Interviewer: How does a small protein grip an exposed strand whose backbone needs hydrogen bonds and whose side chains mix oily and polar groups? Our target is a DUF4222 domain-containing protein from Klebsiella.

Target sequence: MFKLIQRGQLFADCHGWLVLIHSCDTRTVRYWRQGRINTTSIDRFNNDFEPLSHEEAQQIKADLEQSEHIKKLRSQRAA

Starting minibinder: SAEMTRRILRLLREANRLSARDQAELARVLNRVARDLGEPPVVAPVPTGRGTVYPLILDPDNERLSRAIARAIERFVRAKQ

Computed backbone of the complex, before any changes:
């Protein structure tokens, strides 16, 4: 089965943590998790991470829009 | 681009209906397309207990490669219908 892995795509790890693909090649995947970049092999990434469903991704977008004040505070702290 | 990503996702749904043999052939075709464009391989086969998974690695900013990959998937799927 083919599975697209692309920079900017959302996945969940086996514990339910949200990850964002930073970069990838056929050997490694680099992803953001909890504000840090992590690196893993493509084999391990495929075994331990699942892409979010359309419904899950839409729910995260809705939650982030409701939390826009918190998002603004996070941007201020990162600056 | 978002449009190219949506196109590729649609094409992969069709590719995933192909036999295991045809999916393995498509993976080889896609890596040959990348090679012909001077790009590194784009498919990394991962054997599992339930068959092989084919991670497709594409940089969304590489429009030339993405278009070539989308066209190759489309041609392959149409030829198997």
């Amino acid at each position: 089965m083919f599975k697209l892995i692309q920079r900017g795509q959302l996945f969940a790890d086996c514990h339910g943590w949200l990850v964002l693909i930073h970069s990838c090649d056929t050997r490694t995947v680099r992803y953001w998790r909890q504000g840090r970049i992590n690196t893993t092999s493509i084999d391990r990434f495929n075994n331990d991470f699942e892409p979010l469903s359309h419904e899950e991704a839409q729910q995260i977008k809705a939650d982030l829009e409701q939390s826009e004040h918190i998002k603004k505070l996070r941007s201020q702290r990162a600056a | 681009s978002a449009e190219m990503t949506r196109r590729i996702l649609r094409l992969l749904r069709e590719a995933n209906r192909l036999s295991a043999r045809d999916q393995a052939e498509l993976a080889r075709v896609l890596n040959r397309v990348a090679r012909d464009l001077g790009e590194p391989p784009v498919v990394a086969p991962v054997p599992t207990g339930r068959g092989t998974v084919y991670p497709l690695i594409l940089d969304p900013d590489n429009e030339r490669l993405s278009r070539a990959i989308a066209r190759a998937i489309e041609r392959f799927v149409r030829a198997k219908q």

Designer: The structures here are models, so every effect on binding is a prediction, not a measurement. The binder's second strand pairs with the target's first, from Met1 to Ile5. Binder helices cover the target's Phe2 and Leu4, while binder Asp59 and Asp61 form salt bridges with its Arg7. This is our initial working design.

Interviewer: What does L12R+Y54N do?

Designer: Predicted binding is weaker, and no reliable pose emerges. Binder Leu12, in the first helix, normally covers the target's Phe2 and Leu4, and Tyr54, on the pairing strand, lies against its Met1 and Phe2. A charged group and a small amide probably cover that oily surface poorly.

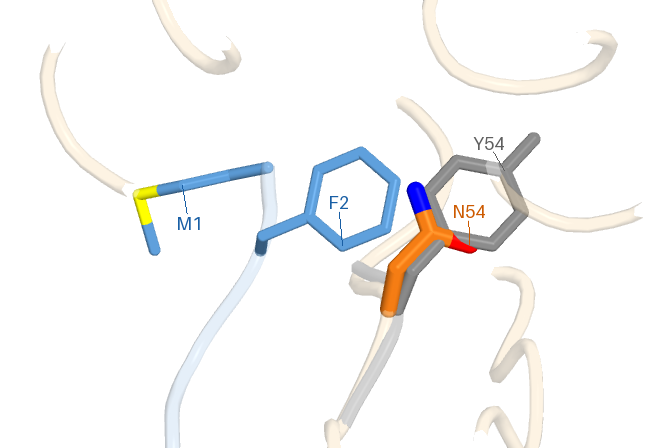
Y54N beside target Met1 and Phe2, with the old side chain gray, the new one orange and target residues blue. Only one of the repeated predictions is pictured each time, with dashes for its possible hydrogen bonds; a bond that most other predictions lack is treated as absent in the text.

Interviewer: And N16Y+Y54F+L56D?

Designer: The modelled interface deteriorates sharply, leaving the binder's placement uncertain. In the working design, first-helix Asn16 hydrogen-bonds to the target's Phe2 backbone, and strand residue Leu56 touches its Leu4. Burying aspartate there could be costly, though the mutations cannot be separated.

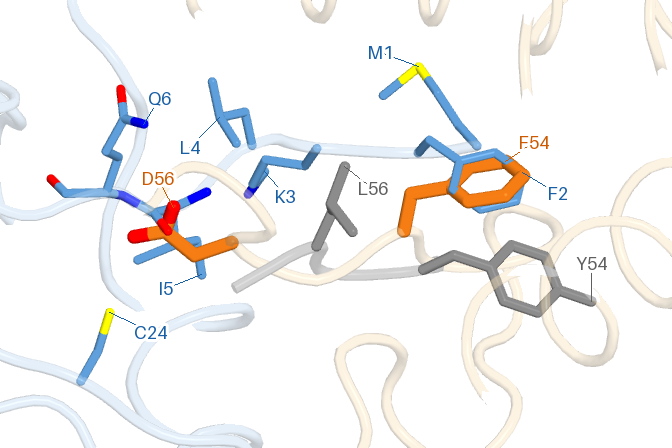
Y54F and L56D overlaid on the working design's pose, along target Met1 to Gln6.

Interviewer: How about L9V+L12M+N16F, all in the first helix?

Designer: This is predicted to impair binding, again without a trustworthy pose. Binder Leu9 ordinarily meets the target's Leu4. Valine has less reach, methionine is more flexible than leucine, and phenylalanine cannot supply Asn16's hydrogen bond. Any of these might matter.

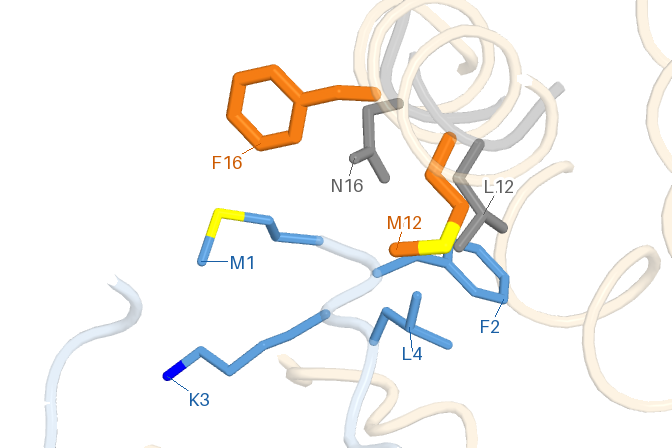
L12M and N16F near target Met1, Phe2, Lys3 and Leu4.

Interviewer: What happens with N16W+A27I?

Designer: Predicted binding is much weaker, and the geometry is unresolved. Binder Asn16 and second-helix Ala27 both border the target's Phe2, so enlarging them together may crowd its ring.

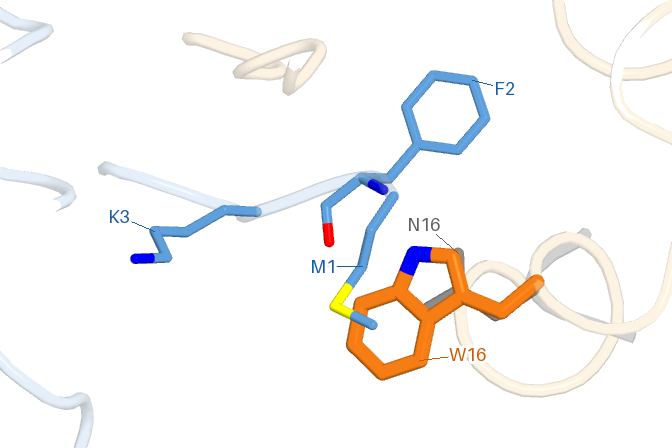
N16W beside target Met1, Phe2 and Lys3.

Interviewer: Take L12Q+I57K.

Designer: The modelled interface deteriorates, with no dependable pose. Binder Ile57, on the pairing strand, normally nestles among the target's Cys24, Asp25, Thr26 and Ile42. Lysine there and glutamine at 12 plausibly sacrifice nonpolar contact on both faces of the sheet.

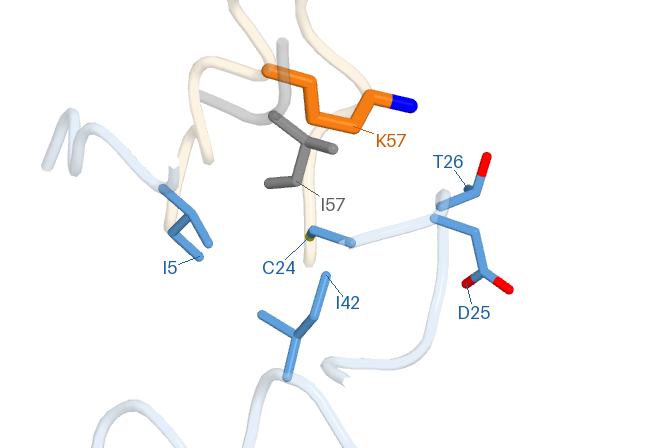
I57K among target Ile5, Cys24, Asp25, Thr26 and Ile42.

Interviewer: What about L12M+P41W+L58R?

Designer: Binding is predicted to weaken, and the pose is in doubt. Binder loop residue Pro41 only grazes the target's Thr26, while Leu58, just past the strand, touches its Leu4 and shares a backbone hydrogen bond with its Ile5. Those contacts don't identify a cause, and the working design remains the starting sequence.

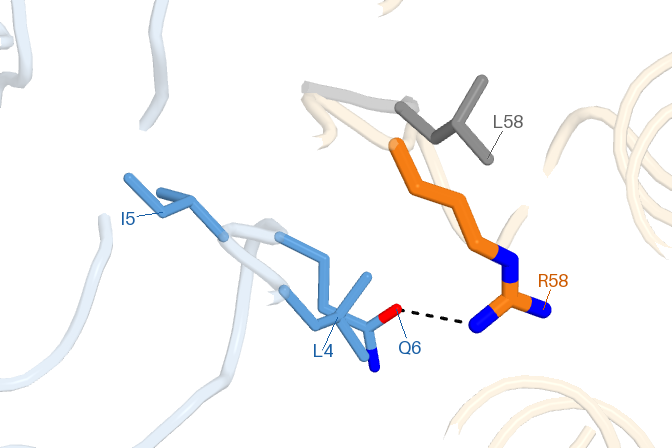
L58R near target Leu4, Ile5 and Gln6.

Interviewer: And L9E+P55Y?

Designer: The modelled interface improves greatly, and both mutations enter the working design. On the pairing strand, Pro55 touches the target's Ile5 and Ile42. Tyrosine keeps those contacts, reaches its Lys3 and Asn46, and hydrogen-bonds to Asn46. A ring with a polar tip seems suited to this mixed surface. Binder Glu9 still touches the target's Leu4, presumably through its carbon stem. Tyrosine offers the clearer explanation, but its contribution isn't isolated.

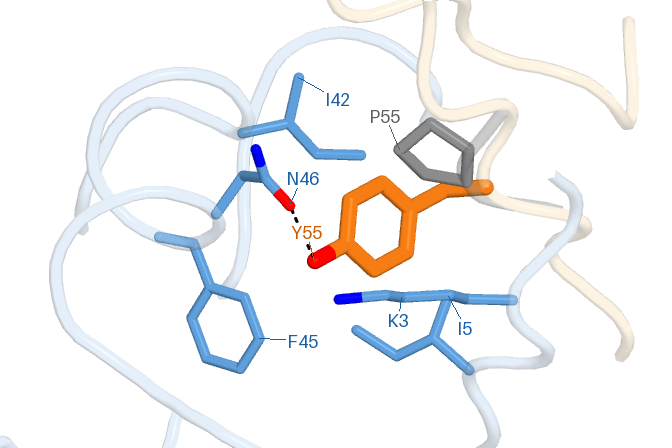
P55Y with target Lys3, Ile5, Ile42, Phe45 and Asn46.

Interviewer: Staying on that strand, what does V53L+Y54F do?

Designer: Predicted binding is far weaker. Leucine keeps Val53's contact with the target's Lys3 and adds Met1, while phenylalanine retains Tyr54's backbone bonds and contact with target Phe2. Binder Val46 loses the target's Ile42, but the contacts hardly explain so large a drop.

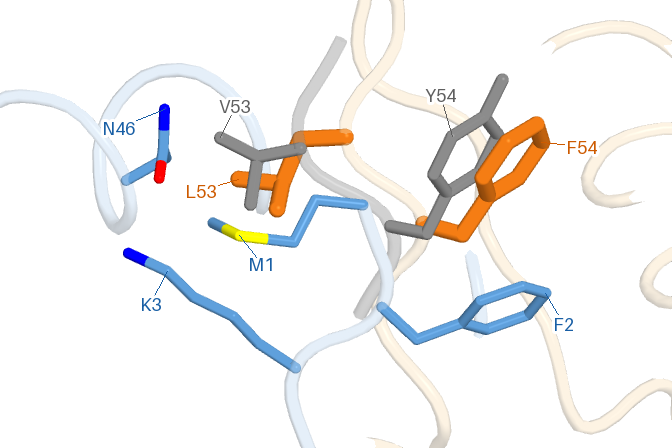
V53L and Y54F near target Met1, Phe2, Lys3 and Asn46.

Interviewer: How does L12M+A44L+I57L fare?

Designer: It is predicted to impair binding severely, and no convincing pose appears. Ala44, on the binder's first strand, and Ile57 both adjoin the target's Thr26. Extra bulk at 44 and different branching at 57 may fit badly, though Leu12 changes too.

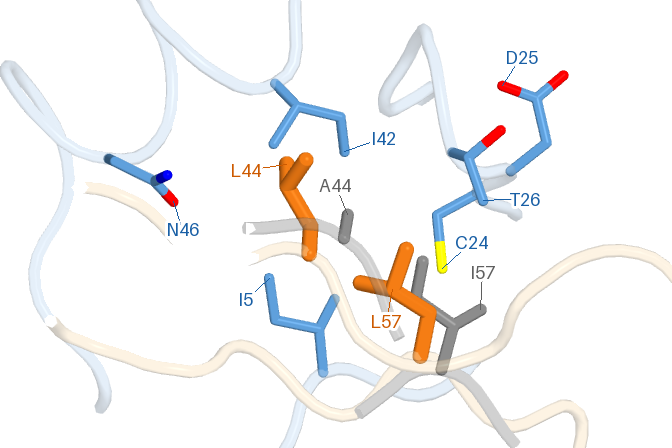
A44L and I57L around target Ile5, Cys24, Asp25, Thr26 and Ile42.

Interviewer: What comes of I57V+L58R+S66N?

Designer: Predicted binding is stronger, and the working design takes all three. Valine preserves Ile57's contacts with the target's Ile5, Cys24, Asp25 and Thr26. Arginine keeps Leu58's backbone bond and contact with target Leu4, then adds contact and a hydrogen bond with target Gln6. Its long stem and polar end plausibly serve both neighbors. Position 66, in the third helix, has no persistent target contact either way. L58R also appears in an earlier, weaker variant, so context matters.

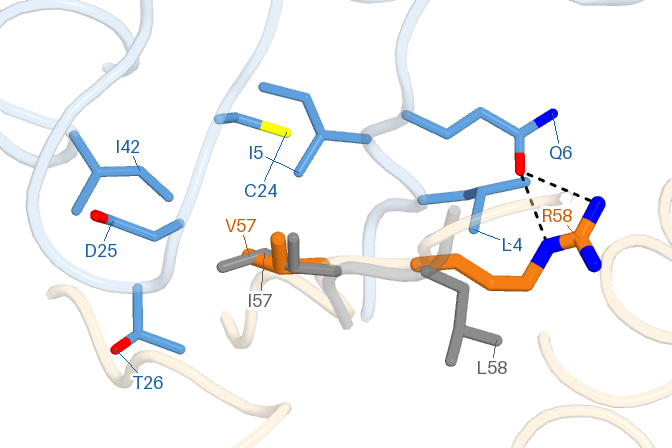
I57V and L58R beside target Leu4, Ile5, Gln6, Cys24, Asp25 and Thr26.

Interviewer: And R6K+I8V+T48V?

Designer: Predicted binding is essentially unchanged, so these aren't kept. In the first helix, Lys6 gains contact with the target's His54, and position 8 still only brushes its Leu4. Loop position 48 likewise skims its Asn46. Binder Glu9 loses target Leu4 and Arg58 sits less closely against target Gln6, perhaps offsetting the gain.

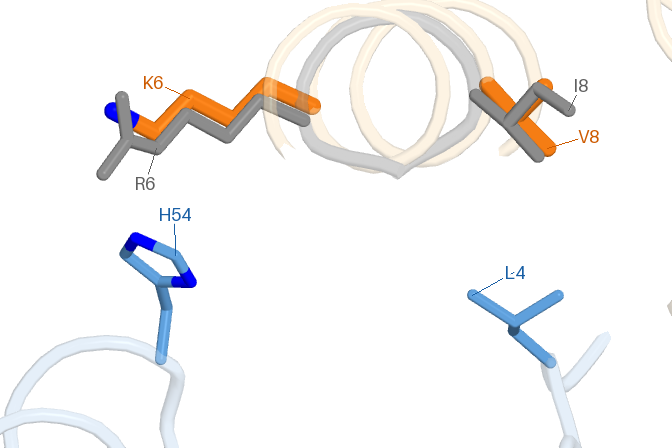
R6K and I8V with target Leu4 and His54.

Interviewer: What follows from P41E+A44V+P60A?

Designer: The modelled interface deteriorates markedly. Binder positions 41 and 44 keep their contacts, but alanine loses the hold that loop residue Pro60 has on the target's Gln6 and Arg7. Binder Asp59's salt bridge to Arg7 also disappears. Proline's rigid ring may organize this loop.

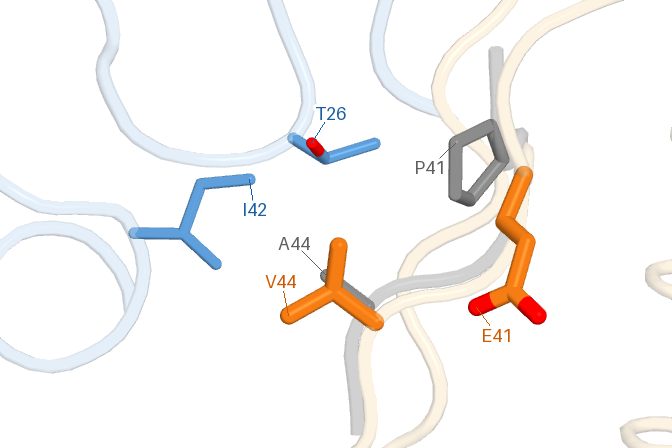
P41E and A44V near target Thr26 and Ile42.

Interviewer: Consider N16H+L56V.

Designer: The modelled interface holds about level, and the working design stays. Valine preserves Leu56's backbone bonds and contact with target Leu4. Histidine still touches the target's Met1 but gives up Asn16's contact and hydrogen bond with Phe2, so that bond appears dispensable here. Binder Ala15 gains contact with that ring as Ala27 loses it.

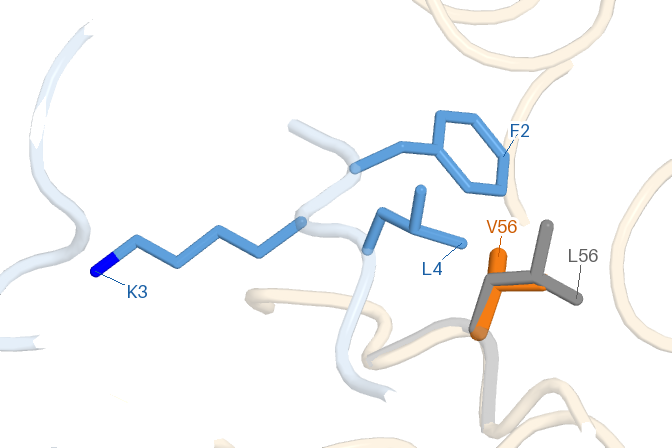
L56V beside target Phe2, Lys3 and Leu4.

Interviewer: What about V46R+D61Y?

Designer: Predicted binding falls steeply. On the binder's first strand, Val46 touches the target's Asp43 and Asn46. Arginine instead forms a salt bridge with Asp43 and a hydrogen bond to the target's Thr26 backbone. However, Tyr61 merely rests against target Arg7, whose salt bridges both vanish, and binder Tyr55 loses its bond to Asn46. The new polar pairs apparently cannot compensate.

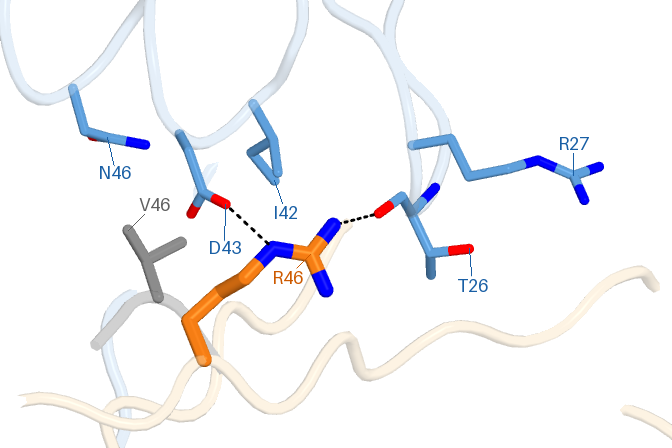
V46R among target Thr26, Arg27, Ile42, Asp43 and Asn46.

Interviewer: And A44L+R58H?

Designer: This pair is predicted to impair binding substantially. Leucine keeps Ala44's contact with the target's Thr26 but loses Ile42, and histidine lacks Arg58's hydrogen bond to target Gln6. Binder Glu9 and Leu56 also lose the target's Leu4, suggesting a wider disturbance.

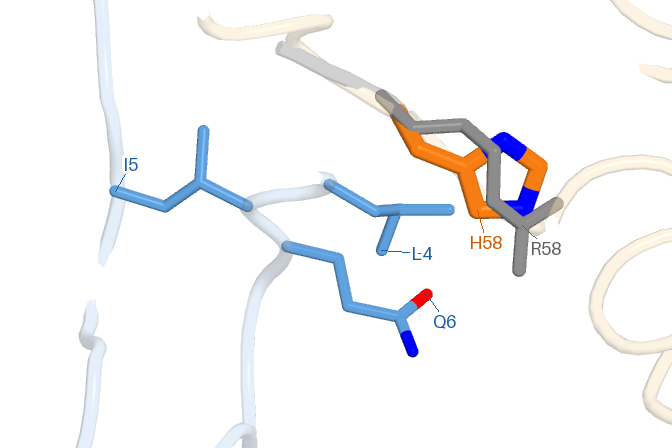
R58H beside target Leu4, Ile5 and Gln6.

Interviewer: What does Q23F+P41N do?

Designer: Predicted binding stays much the same, and neither is adopted. Second-helix Gln23 hydrogen-bonds to the target's Met1 backbone and touches its Phe2. Phenylalanine lies against both, possibly trading that bond for nonpolar contact. Binder position 41 remains peripheral.

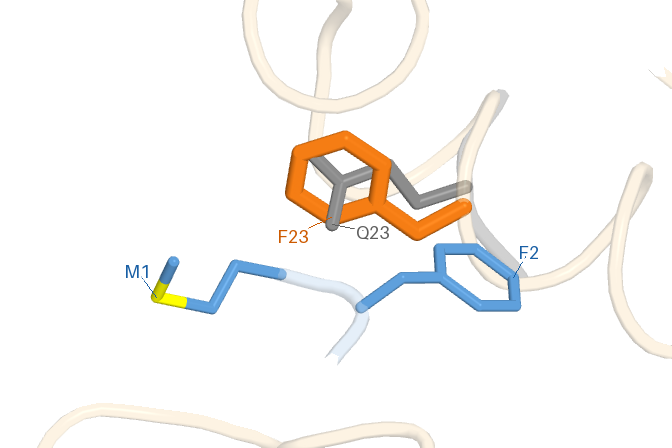
Q23F with target Met1 and Phe2.

Interviewer: How about L56Y+R58I?

Designer: The modelled interface deteriorates. Both positions keep their backbone bonds and contact with target Leu4, but isoleucine cannot make Arg58's hydrogen bond to target Gln6, and binder Pro60 slips from Gln6 too. That supports a role for arginine's polar end, although tyrosine's bulk could contribute.

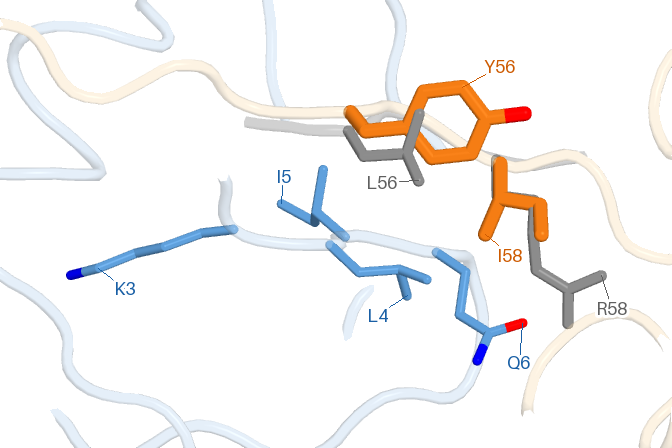
L56Y and R58I along target Lys3, Leu4, Ile5 and Gln6.

Interviewer: And Q23Y+Y55F?

Designer: Predicted binding is weaker. Tyr23 trades the bond to target Met1 for nonpolar contact, much as phenylalanine does there. Phe55 keeps Tyr55's neighbors but loses the hydrogen bond to the target's Asn46. The missing hydroxyl is a reasonable suspect, though binder Pro60 also loses target Gln6.

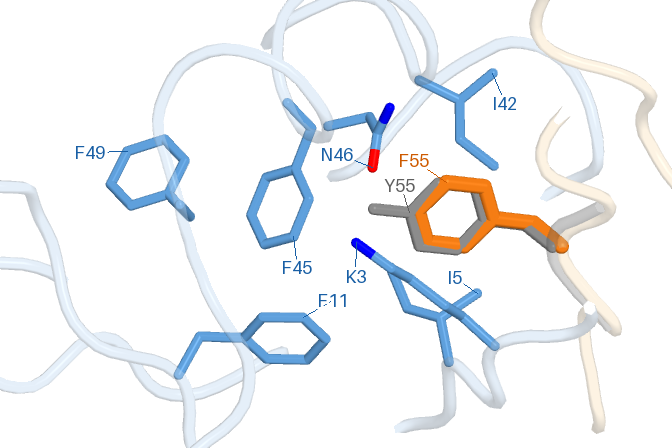
Y55F amid target Lys3, Ile5, Ile42 and Asn46.

Interviewer: Which design is best overall?

Designer: The one carrying L9E+P55Y+I57V+L58R+S66N. Its modelled interface is confident, and predicted binding is far stronger than at the start.

Final sequence: SAEMTRRIERLLREANRLSARDQAELARVLNRVARDLGEPPVVAPVPTGRGTVYYLVRDPDNERLNRAIARAIERFVRAKQ

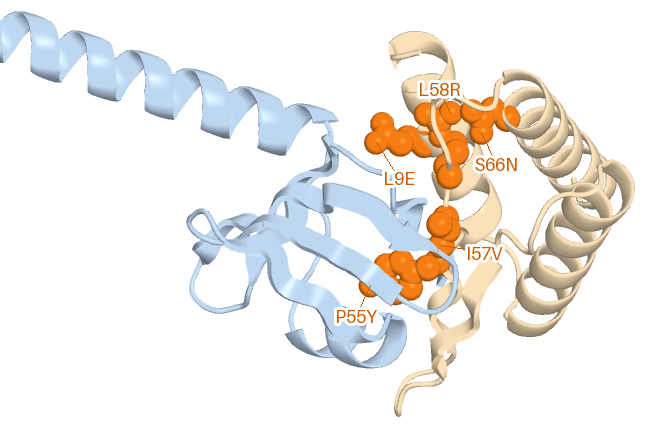
The final complex, with the target pale blue, the binder pale orange and side chains that differ from the start as orange spheres.

Interviewer: So what does this target want from a binder?

Designer: The predictions favor backbone pairing through binder positions 52, 54, 56 and 58, with Leu12, Leu26 and Tyr54 covering the target's Phe2. They favor tyrosine at 55, reaching target Asn46, and arginine at 58, bridging target Leu4 and Gln6. Leucine or valine suits 56, and isoleucine or valine suits 57. The binder's Asp59, Pro60 and Asp61 are best kept around the target's Arg7, while positions 16 and 23 allow some variation.

With the caution that the mutations come in groups, the predictions argue against enlarging binder Ala44, placing charge at 12, 56 or 57, and removing the polar ends at 54, 55 or 58.